# Side-chain swaps in a minibinder against a STAS domain protein

The target is a STAS domain-containing protein from Micrococcales.

Target sequence: MTSTGFNVEHHGTIEVHVDDDRSRVVLHGEIDGARRDEASAALAAVVTAALPVDIETADVTFIDSSGVAFLVQIHAIGADEGFAVRLVEPSEVVVDVLTMIGLDDRFELAAPGRGAAELTTLVG

Starting binder: QKLKEIYIEIEKIIGDEIEKALIKFIEKIKKLKEEYKELKKNGGSKEELEEVKKQLKKILYYLDILEGLAGYNKDGKEIKEEIEEVKEELKEIQ

This is the structural model for those sequences.
């Protein structure tokens, strides 16, 4: 899918942040074929770093086959290279798509237990 | 060589799930088509008819995803053809 679609209200991004102990792949907005260059760069960074990967999908509002393929590619790389890949607090859109196509049990989910600790902090 | 190994892993992950998902969608479409017929026949509300159409639009979205992923299944060509047949059947409601 090119960036020439009629829906211009929201666009997407794929960013990679490589830390000391993991790679964070941050997805925002509409994840489709227009993100191809960003997806390719993220895959290269994940392979180069060879660290556990957290895929942050909380802000994903739309995903198509290219976006799903991207998630599966990261998972497959992790399985082949021997590093863990997790989905961190996936948005309803991402959960719905993965569940409906039968891939939801293939991804390790980051538990929302961190949210409980953050709520305690917010009160303070 | 490395790319071939990653592709094989992707086929393992996606492979049978695409076909399983398509079977589930065909069953869901059958139920929704029957529901639509009954609502039309029995004077269903505009809201009820629109809800069925919304659910069918959502399934079309999932079918587009499956079609784009079909190349990772060994029978991807046949899967794409079946998906197109299902989409054609839905035109009568759209």
């Amino acid at each position: 899918m090119t960036s020439t679609g009629f829906n211009v209200e929201h666009h997407g991004t794929i960013e990679v942040h490589v830390d000391d102990d993991r790679s964070r792949v941050v997805l925002h907005g509409e994840i489709d074929g227009a993100r191809r260059d960003e997806a390719s760069a993220a895959l290269a960074a994940v392979v180069t770093a060879a660290l556990p990967v957290d895929i942050e999908t909380a802000d994903v509002t739309f995903i198509d086959s290219s976006g799903v393929a991207f998630l599966v590619q990261i998972h497959a790389i992790g399985a082949d290279e021997g590093f863990a890949v997790r989905l961190v607090e996936p948005s309803e859109v991402v959960v719905d798509v993965l569940t409906m196509i039968g891939l939801d049990d293939r991804f390790e989910l980051a538990a929302p237990g961190r949210g409980a600790a953050e709520l305690t902090t917010l009160v303070g | 060589q490395k790319l071939k190994e990653i592709y094989i892993e992707i086929e393992k992950i996606i492979g049978d799930e695409i076909e399983k998902a398509l079977i589930k969608f065909i069953e869901k479409i059958k139920k929704l088509k029957e529901e639509y017929k009954e609502l039309k026949k029995n004077g269903g509300s505009k809201e009820e008819l629109e809800e069925v159409k919304k659910q069918l639009k959502k399934i079309l979205y999932y079918l587009d995803i499956l079609e784009g992923l079909a190349g990772y299944n060994k029978d991807g060509k046949e899967i794409k053809e079946e998906i197109e047949e299902v989409k054609e059947e839905l035109k009568e409601i759209q």

All structures and outcomes here are computed predictions, not measurements, and real binding may differ.

## Trial 1: L66Y

L66, in the binder's second helix, rests against target I101. Swapping it for tyrosine is predicted to destabilize the complex greatly. The tyrosine keeps that contact and hydrogen-bonds to the backbone of target M100, but its ring is probably too bulky here. The starting design remains the parent, the best design so far.

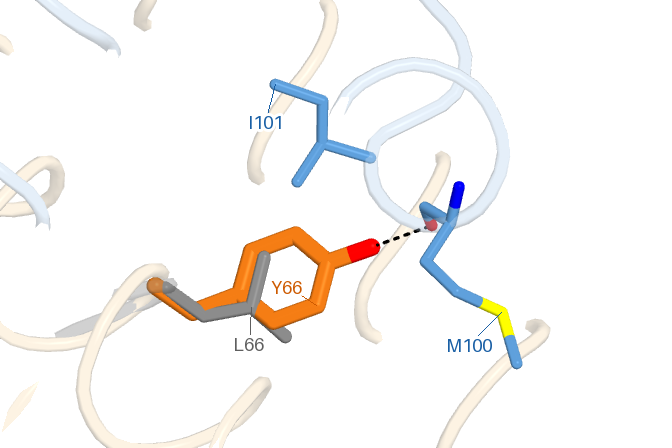
L66Y beside target M100 and I101, with the old side chain gray, the new one orange and target residues blue. Here and below, any dashes link polar atoms that lie close in one sampled model; the text counts only contacts that most of the models share.

## Trial 2: D64I

The binder's D64, also in the second helix, has no consistent contact with the target. With isoleucine there, the design comes out behind the parent in the prediction. Isoleucine finds no partner either, so the contacts do not explain the loss.

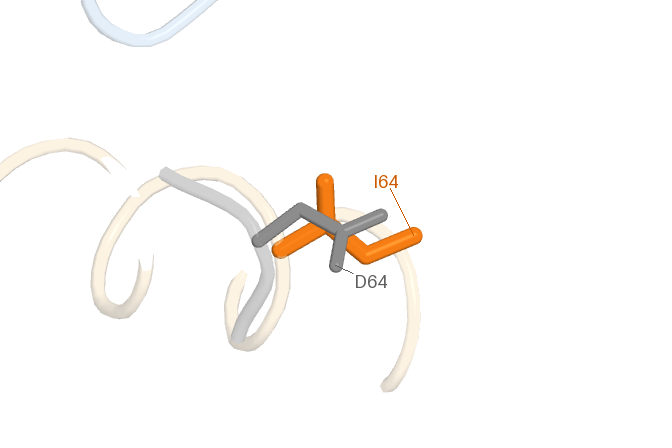
The binder's D64I swap, with no target residue near enough to draw.

## Trial 3: I10P+I13V+Y62F+I65T

Binder I10 touches target V72, Q73 and A76, and I13 shares V72. Binder Y62 meets target V97 and M100, while I65 lies against target D64, S65 and V97. The four swaps together fall far behind in the prediction, leaving the binder's placement uncertain. Trimming several hydrophobic side chains may be responsible, but no single swap can be blamed.

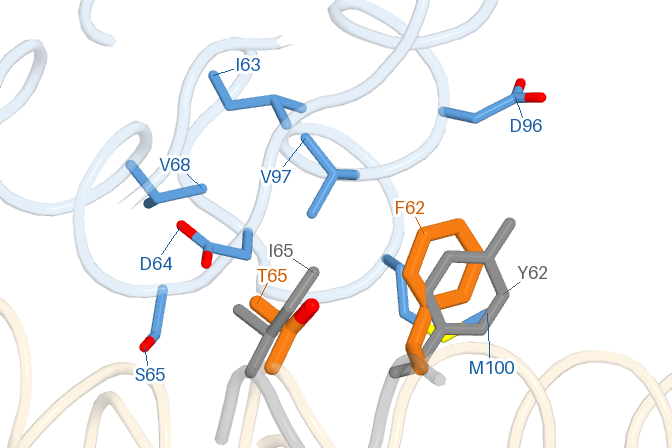
I65T and Y62F near target D64, S65, V97 and M100.

## Trial 4: E17P

E17, in the binder's first helix, touches target G102 and L103 and forms a salt bridge with target R106. Proline in its place is predicted to stabilize the complex, and E17P joins the parent.

The salt bridge goes, but proline sits against the same residues. Binder I14 now reaches target L103 and binder I65 reaches target V68, while binder L69 leaves target S65. The compact, rigid ring may let the helix settle better against this nonpolar patch.

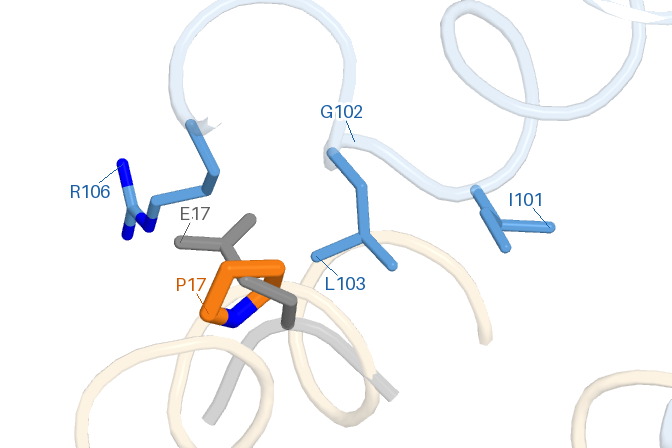
E17P beside target I101, G102, L103 and R106.

## Trial 5: I6V+E9T+I10V+G68Q

In the binder's N-terminal loop, I6 contacts target I77 and D80, E9 contacts target A76 and D80, and I10 contacts target V72. Binder G68 grazes target S65. This combination is predicted to be strongly destabilizing. The threonine hydrogen-bonds to target D80 and the glutamine leans on target S65, while binder I65 trades target V68 for I101. Shorter loop side chains or crowding by glutamine could outweigh the gains.

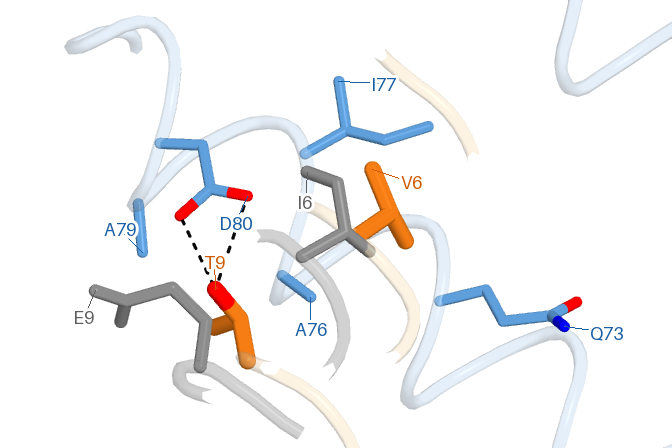
E9T and I6V near target Q73, A76, I77 and D80.

## Trial 6: K2R+E5Y+I13V+L69Y

Binder K2 skims target V47 and E81, and E5 sits near the like-charged target D80. Binder I13 touches target V72, H75, A76 and R106, its backbone hydrogen-bonding to R106, while binder L69 covers target V68 and A69. The prediction puts the variant far behind the parent, with no reliable binding arrangement. A smaller residue at 13 or a bulkier one at 69 may spoil the fit.

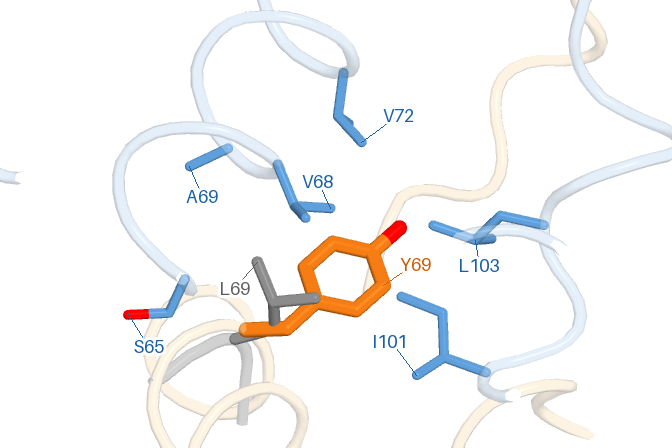
L69Y, laid onto the parent's pose, near target S65, V68, A69 and V72.

## Trial 7: I6E+K24R+I65L+L69I

Binder I6 meets target I77 and D80, and K24 hydrogen-bonds to the backbone of target M100. Binder I65 and L69 together cover target D64, S65, V68, A69 and V97. A large destabilization is predicted for these swaps, and the binder cannot be placed with confidence. Glutamate may be repelled by target D80, and exchanging leucine and isoleucine moves side-chain branches, which can matter in a close fit.

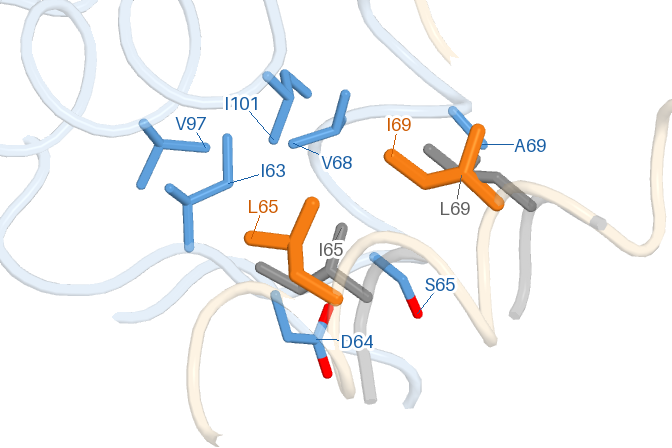
I65L and L69I near target S65, V68, A69 and V97.

## Trial 8: E5R+I6A+E9K+Y62P

Binder E5, I6 and E9 gather around target D80, with I6 also on target I77 and E9 on target A76. Binder Y62 lies against target V97 and M100. The variant comes out far behind in the prediction, although both new positive residues form salt bridges with target D80. Proline loses target V97 and may distort the second helix, though its effect is not isolated.

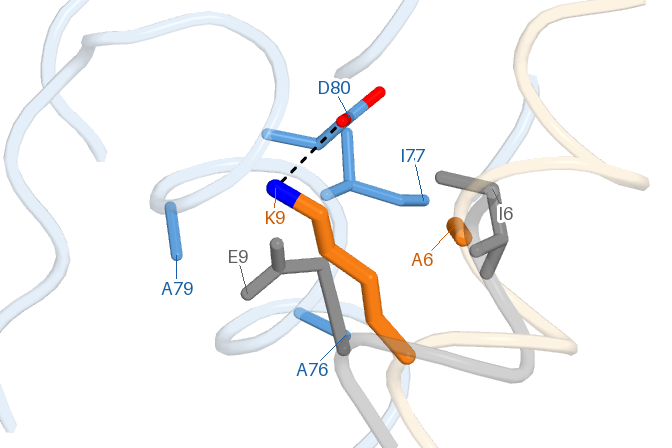
E9K and I6A near target A76, I77 and D80.

## Trial 9: K12Y

K12, in the binder's first helix, only brushes target R106. Tyrosine here comes out ahead in the prediction, so the parent now carries E17P+K12Y.

The ring itself makes only glancing contact with target A76. The larger change is in the loop: binder I8 settles against target L43, Q73 and I77, binder I6 leaves I77, and binder E5 moves away from target D80. The benefit is probably indirect, through better loop packing and less charge repulsion.

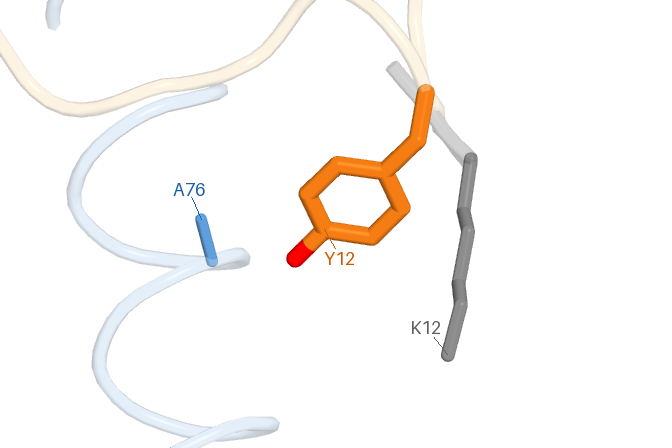
K12Y beside target A76.

## Trial 10: I14L

Binder I14 touches target V72 and L103 from the first helix. Changing it to leucine is predicted to destabilize the complex. Leucine keeps both partners, but binder I8 loses its contacts, I6 returns to target I77 and D80, and E5 again approaches that aspartate. The altered branching seems to favor the earlier loop arrangement.

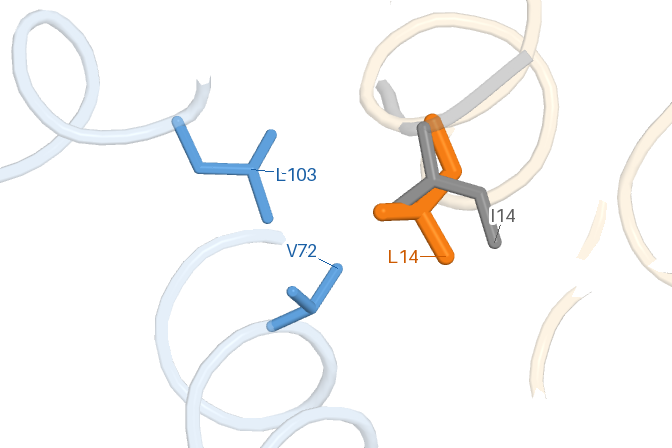
I14L beside target V72 and L103.

## Trial 11: E5R

In the parent, loop residue E5 has no lasting target contact. An arginine swap leaves the design behind in the prediction. The arginine forms a salt bridge with target D80, and binder K2 forms one with target E81, but binder I8 comes off target L43, Q73 and I77. Exposed charge pairs apparently do not repay the lost packing.

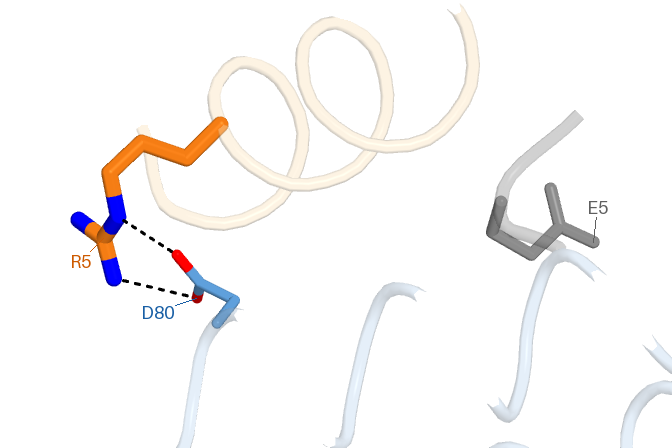
E5R beside target D80, with the old binder laid onto the new pose.

## Trial 12: I6V

Binder I6 now just grazes target L43. Shortening it to valine makes essentially no difference to the prediction, and the parent is kept. Valine has no steady partner, suggesting that this position contributes little in the current loop arrangement.

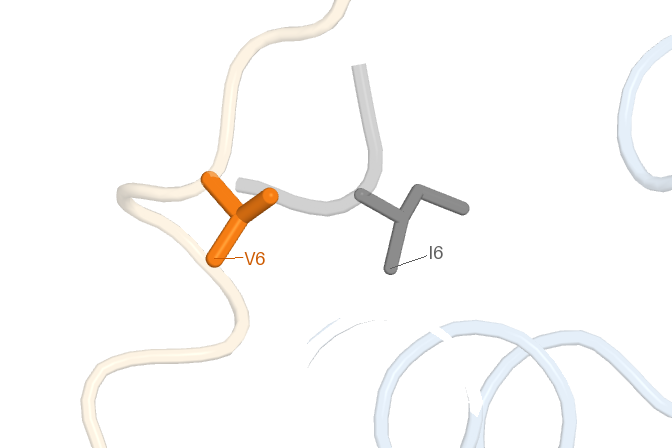
I6V, with the old binder laid onto the new pose and no target residue in range.

## Trial 13: I6L+K24L+K58T+Y61W

Binder I6 lightly touches target L43, K24 skims target T99 and M100, and K58 brushes target D96. Binder Y61 lies against target F62 and V97 and hydrogen-bonds to the backbone of target I63. Together, the swaps are predicted to destabilize the complex severely.

The new L6 reaches target A76 and I77, while binder positions 24 and 58 lose contact. Tryptophan keeps the ring contacts without the hydrogen bond. Its bulk or a shifted loop might explain the loss.

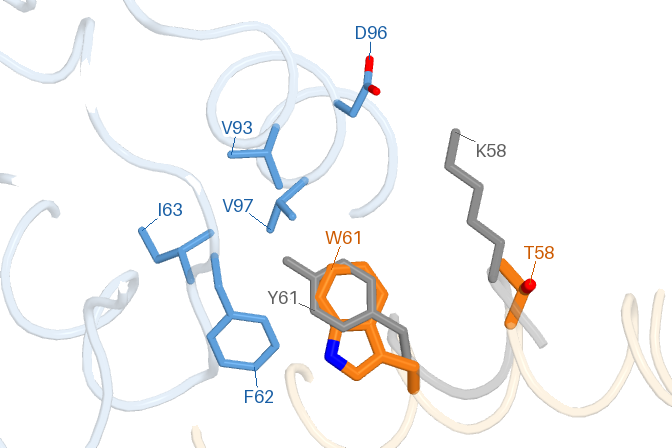
Y61W and K58T near target F62, I63, D96 and V97.

## Trial 14: I8A

Binder I8 nestles among target L43, Q73 and I77. Cut back to alanine, it puts the design behind the parent in the prediction. Alanine holds none of those contacts, binder E5 drifts back toward target D80, and binder I10 loses target A69. This supports reading I8 as an anchor for the loop.

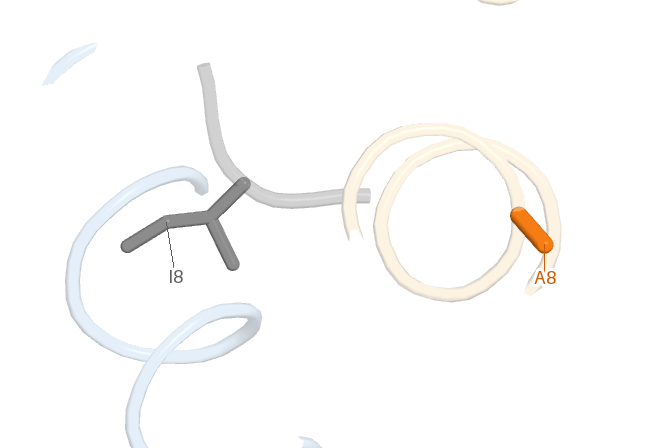
I8A, with the old binder laid onto the new pose and no target residue close enough to show.

## Trial 15: Y61F

This swap removes the hydroxyl from binder Y61, which touches target F62 and V97 and hydrogen-bonds to the backbone of target I63. The prediction is about level with the parent, which stays. Phenylalanine loses the bond but keeps the packing, so the ring appears to matter more than the hydroxyl.

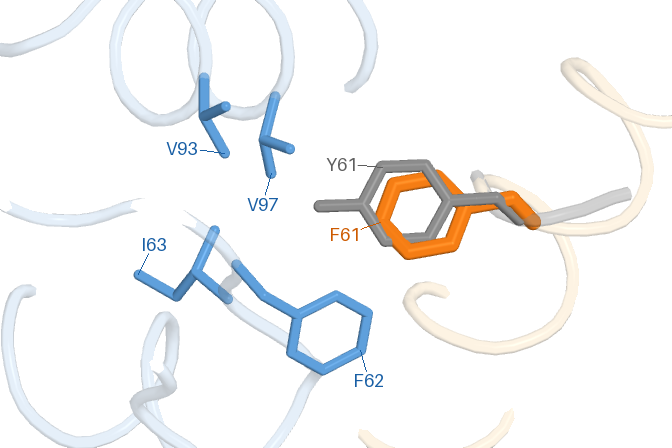
Y61F beside target F62, I63, V93 and V97.

## Trial 16: I10N

From the loop, binder I10 presses against target A69, V72 and Q73. Asparagine here is predicted to destabilize the complex greatly. It makes no consistent contact, and binder I8 loses its hold too. A polar amide is costly to bury against alanine and valine, which probably releases this stretch of loop.

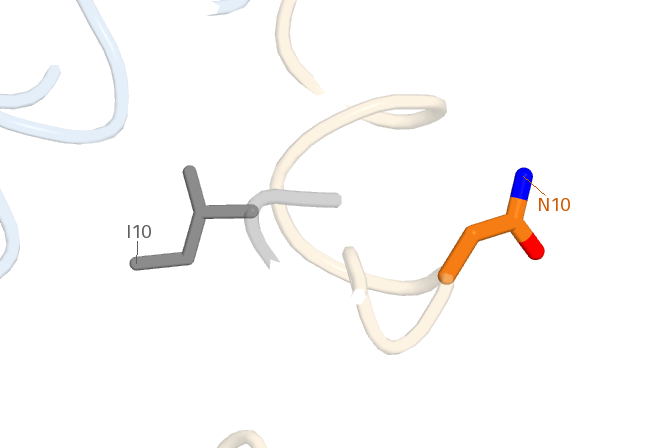
I10N, with the old binder laid onto the new pose and no target residue near enough to draw.

## Trial 17: I6L+I8Y+F25Y+I65S

Binder I6 skims target L43, and I8 sits among target L43, Q73 and I77. Binder F25 touches target M100, while I65 meets target D64, S65, V97 and I101. These swaps land far behind in the prediction, with no dependable pose. Serine gives up a nonpolar surface, and tyrosine may not fit at position 8, but their effects cannot be separated.

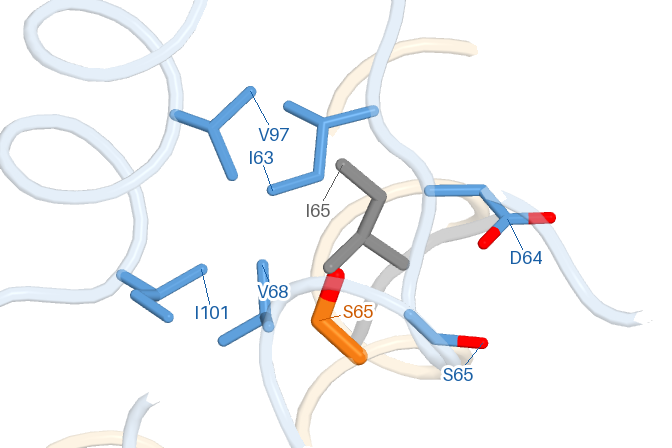
I65S near target D64, S65, V97 and I101.

## Trial 18: K4N

K4, in the binder's loop, has no regular partner on the target. Asparagine leaves predicted stability about unchanged and is not carried forward. It makes no steady contact either, as expected for a position outside the interface.

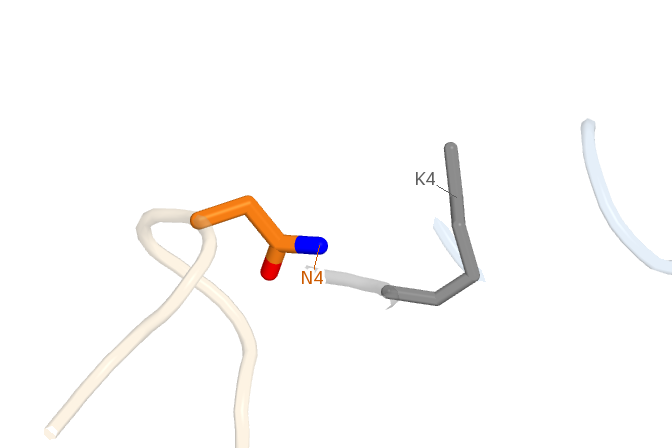
K4N, with the old binder laid onto the new pose and no target residue within drawing range.

## Trial 19: K2N+K28I+N42Q+L66V

Binder K2 in the loop, and K28 and N42 in the first helix, lack lasting target contacts, while L66 rests on target I101. The combination comes out ahead in the prediction and becomes the parent.

Valine only brushes target I101, which binder F25 now reaches, and the other new residues stay off the interface. A smaller residue at 66 may ease crowding, consistent with the result for L66Y, but no swap here is tested alone.

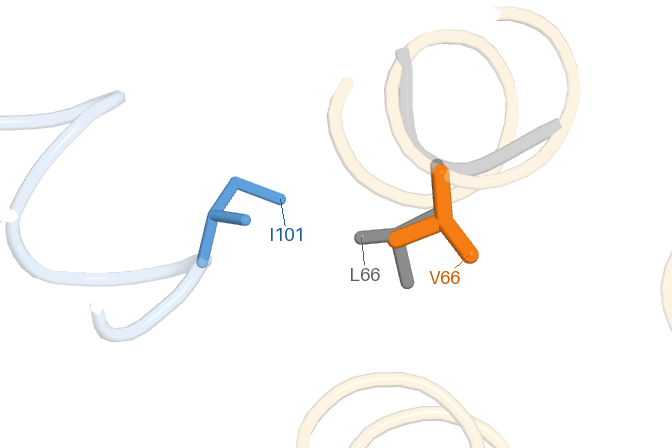
L66V beside target I101.

## The resulting design: K2N+K12Y+E17P+K28I+N42Q+L66V

The best design is the one from trial 19. It comes out far ahead of the start in the prediction, with a confidently modelled interface.

Final binder: QNLKEIYIEIEYIIGDPIEKALIKFIEIIKKLKEEYKELKKQGGSKEELEEVKKQLKKILYYLDIVEGLAGYNKDGKEIKEEIEEVKEELKEIQ

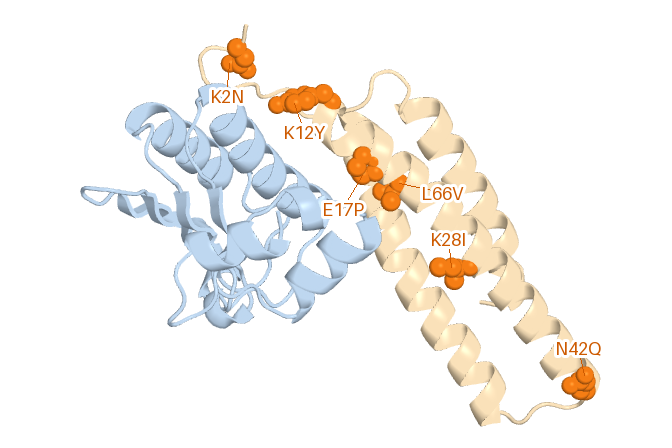
The whole final complex, with the target pale blue, the binder pale orange and side chains that differ from the start as orange spheres.

## What this target wants from a binder

The predictions favor closely fitted hydrophobic side chains. In the binder's loop, that means isoleucine at 8, against target L43, Q73 and I77, and at 10, against target A69, V72 and Q73. Tyrosine at binder position 12 seems to support this arrangement indirectly.

In the first helix, binder I13 and I14 cover target V72, with isoleucine preferred over leucine at 14. Proline at 17, beside target L103, is favored over a salt-bridging glutamate. Binder A21 and F25 meet the nonpolar patch at target M100 and I101.

In the second helix, binder position 61 accepts tyrosine or phenylalanine against target F62 and V97. Binder Y62, I65 and L69 extend the packing across target V97, M100, V68 and A69. Every variant altering them falls far behind in the prediction, though always with other swaps present. Binder position 66 suits a modest aliphatic residue.

The predictions argue against a bulky ring at binder position 66, a polar residue at 10 or a tiny one at 8, and against adding salt bridges or hydrogen bonds at the expense of hydrophobic fit.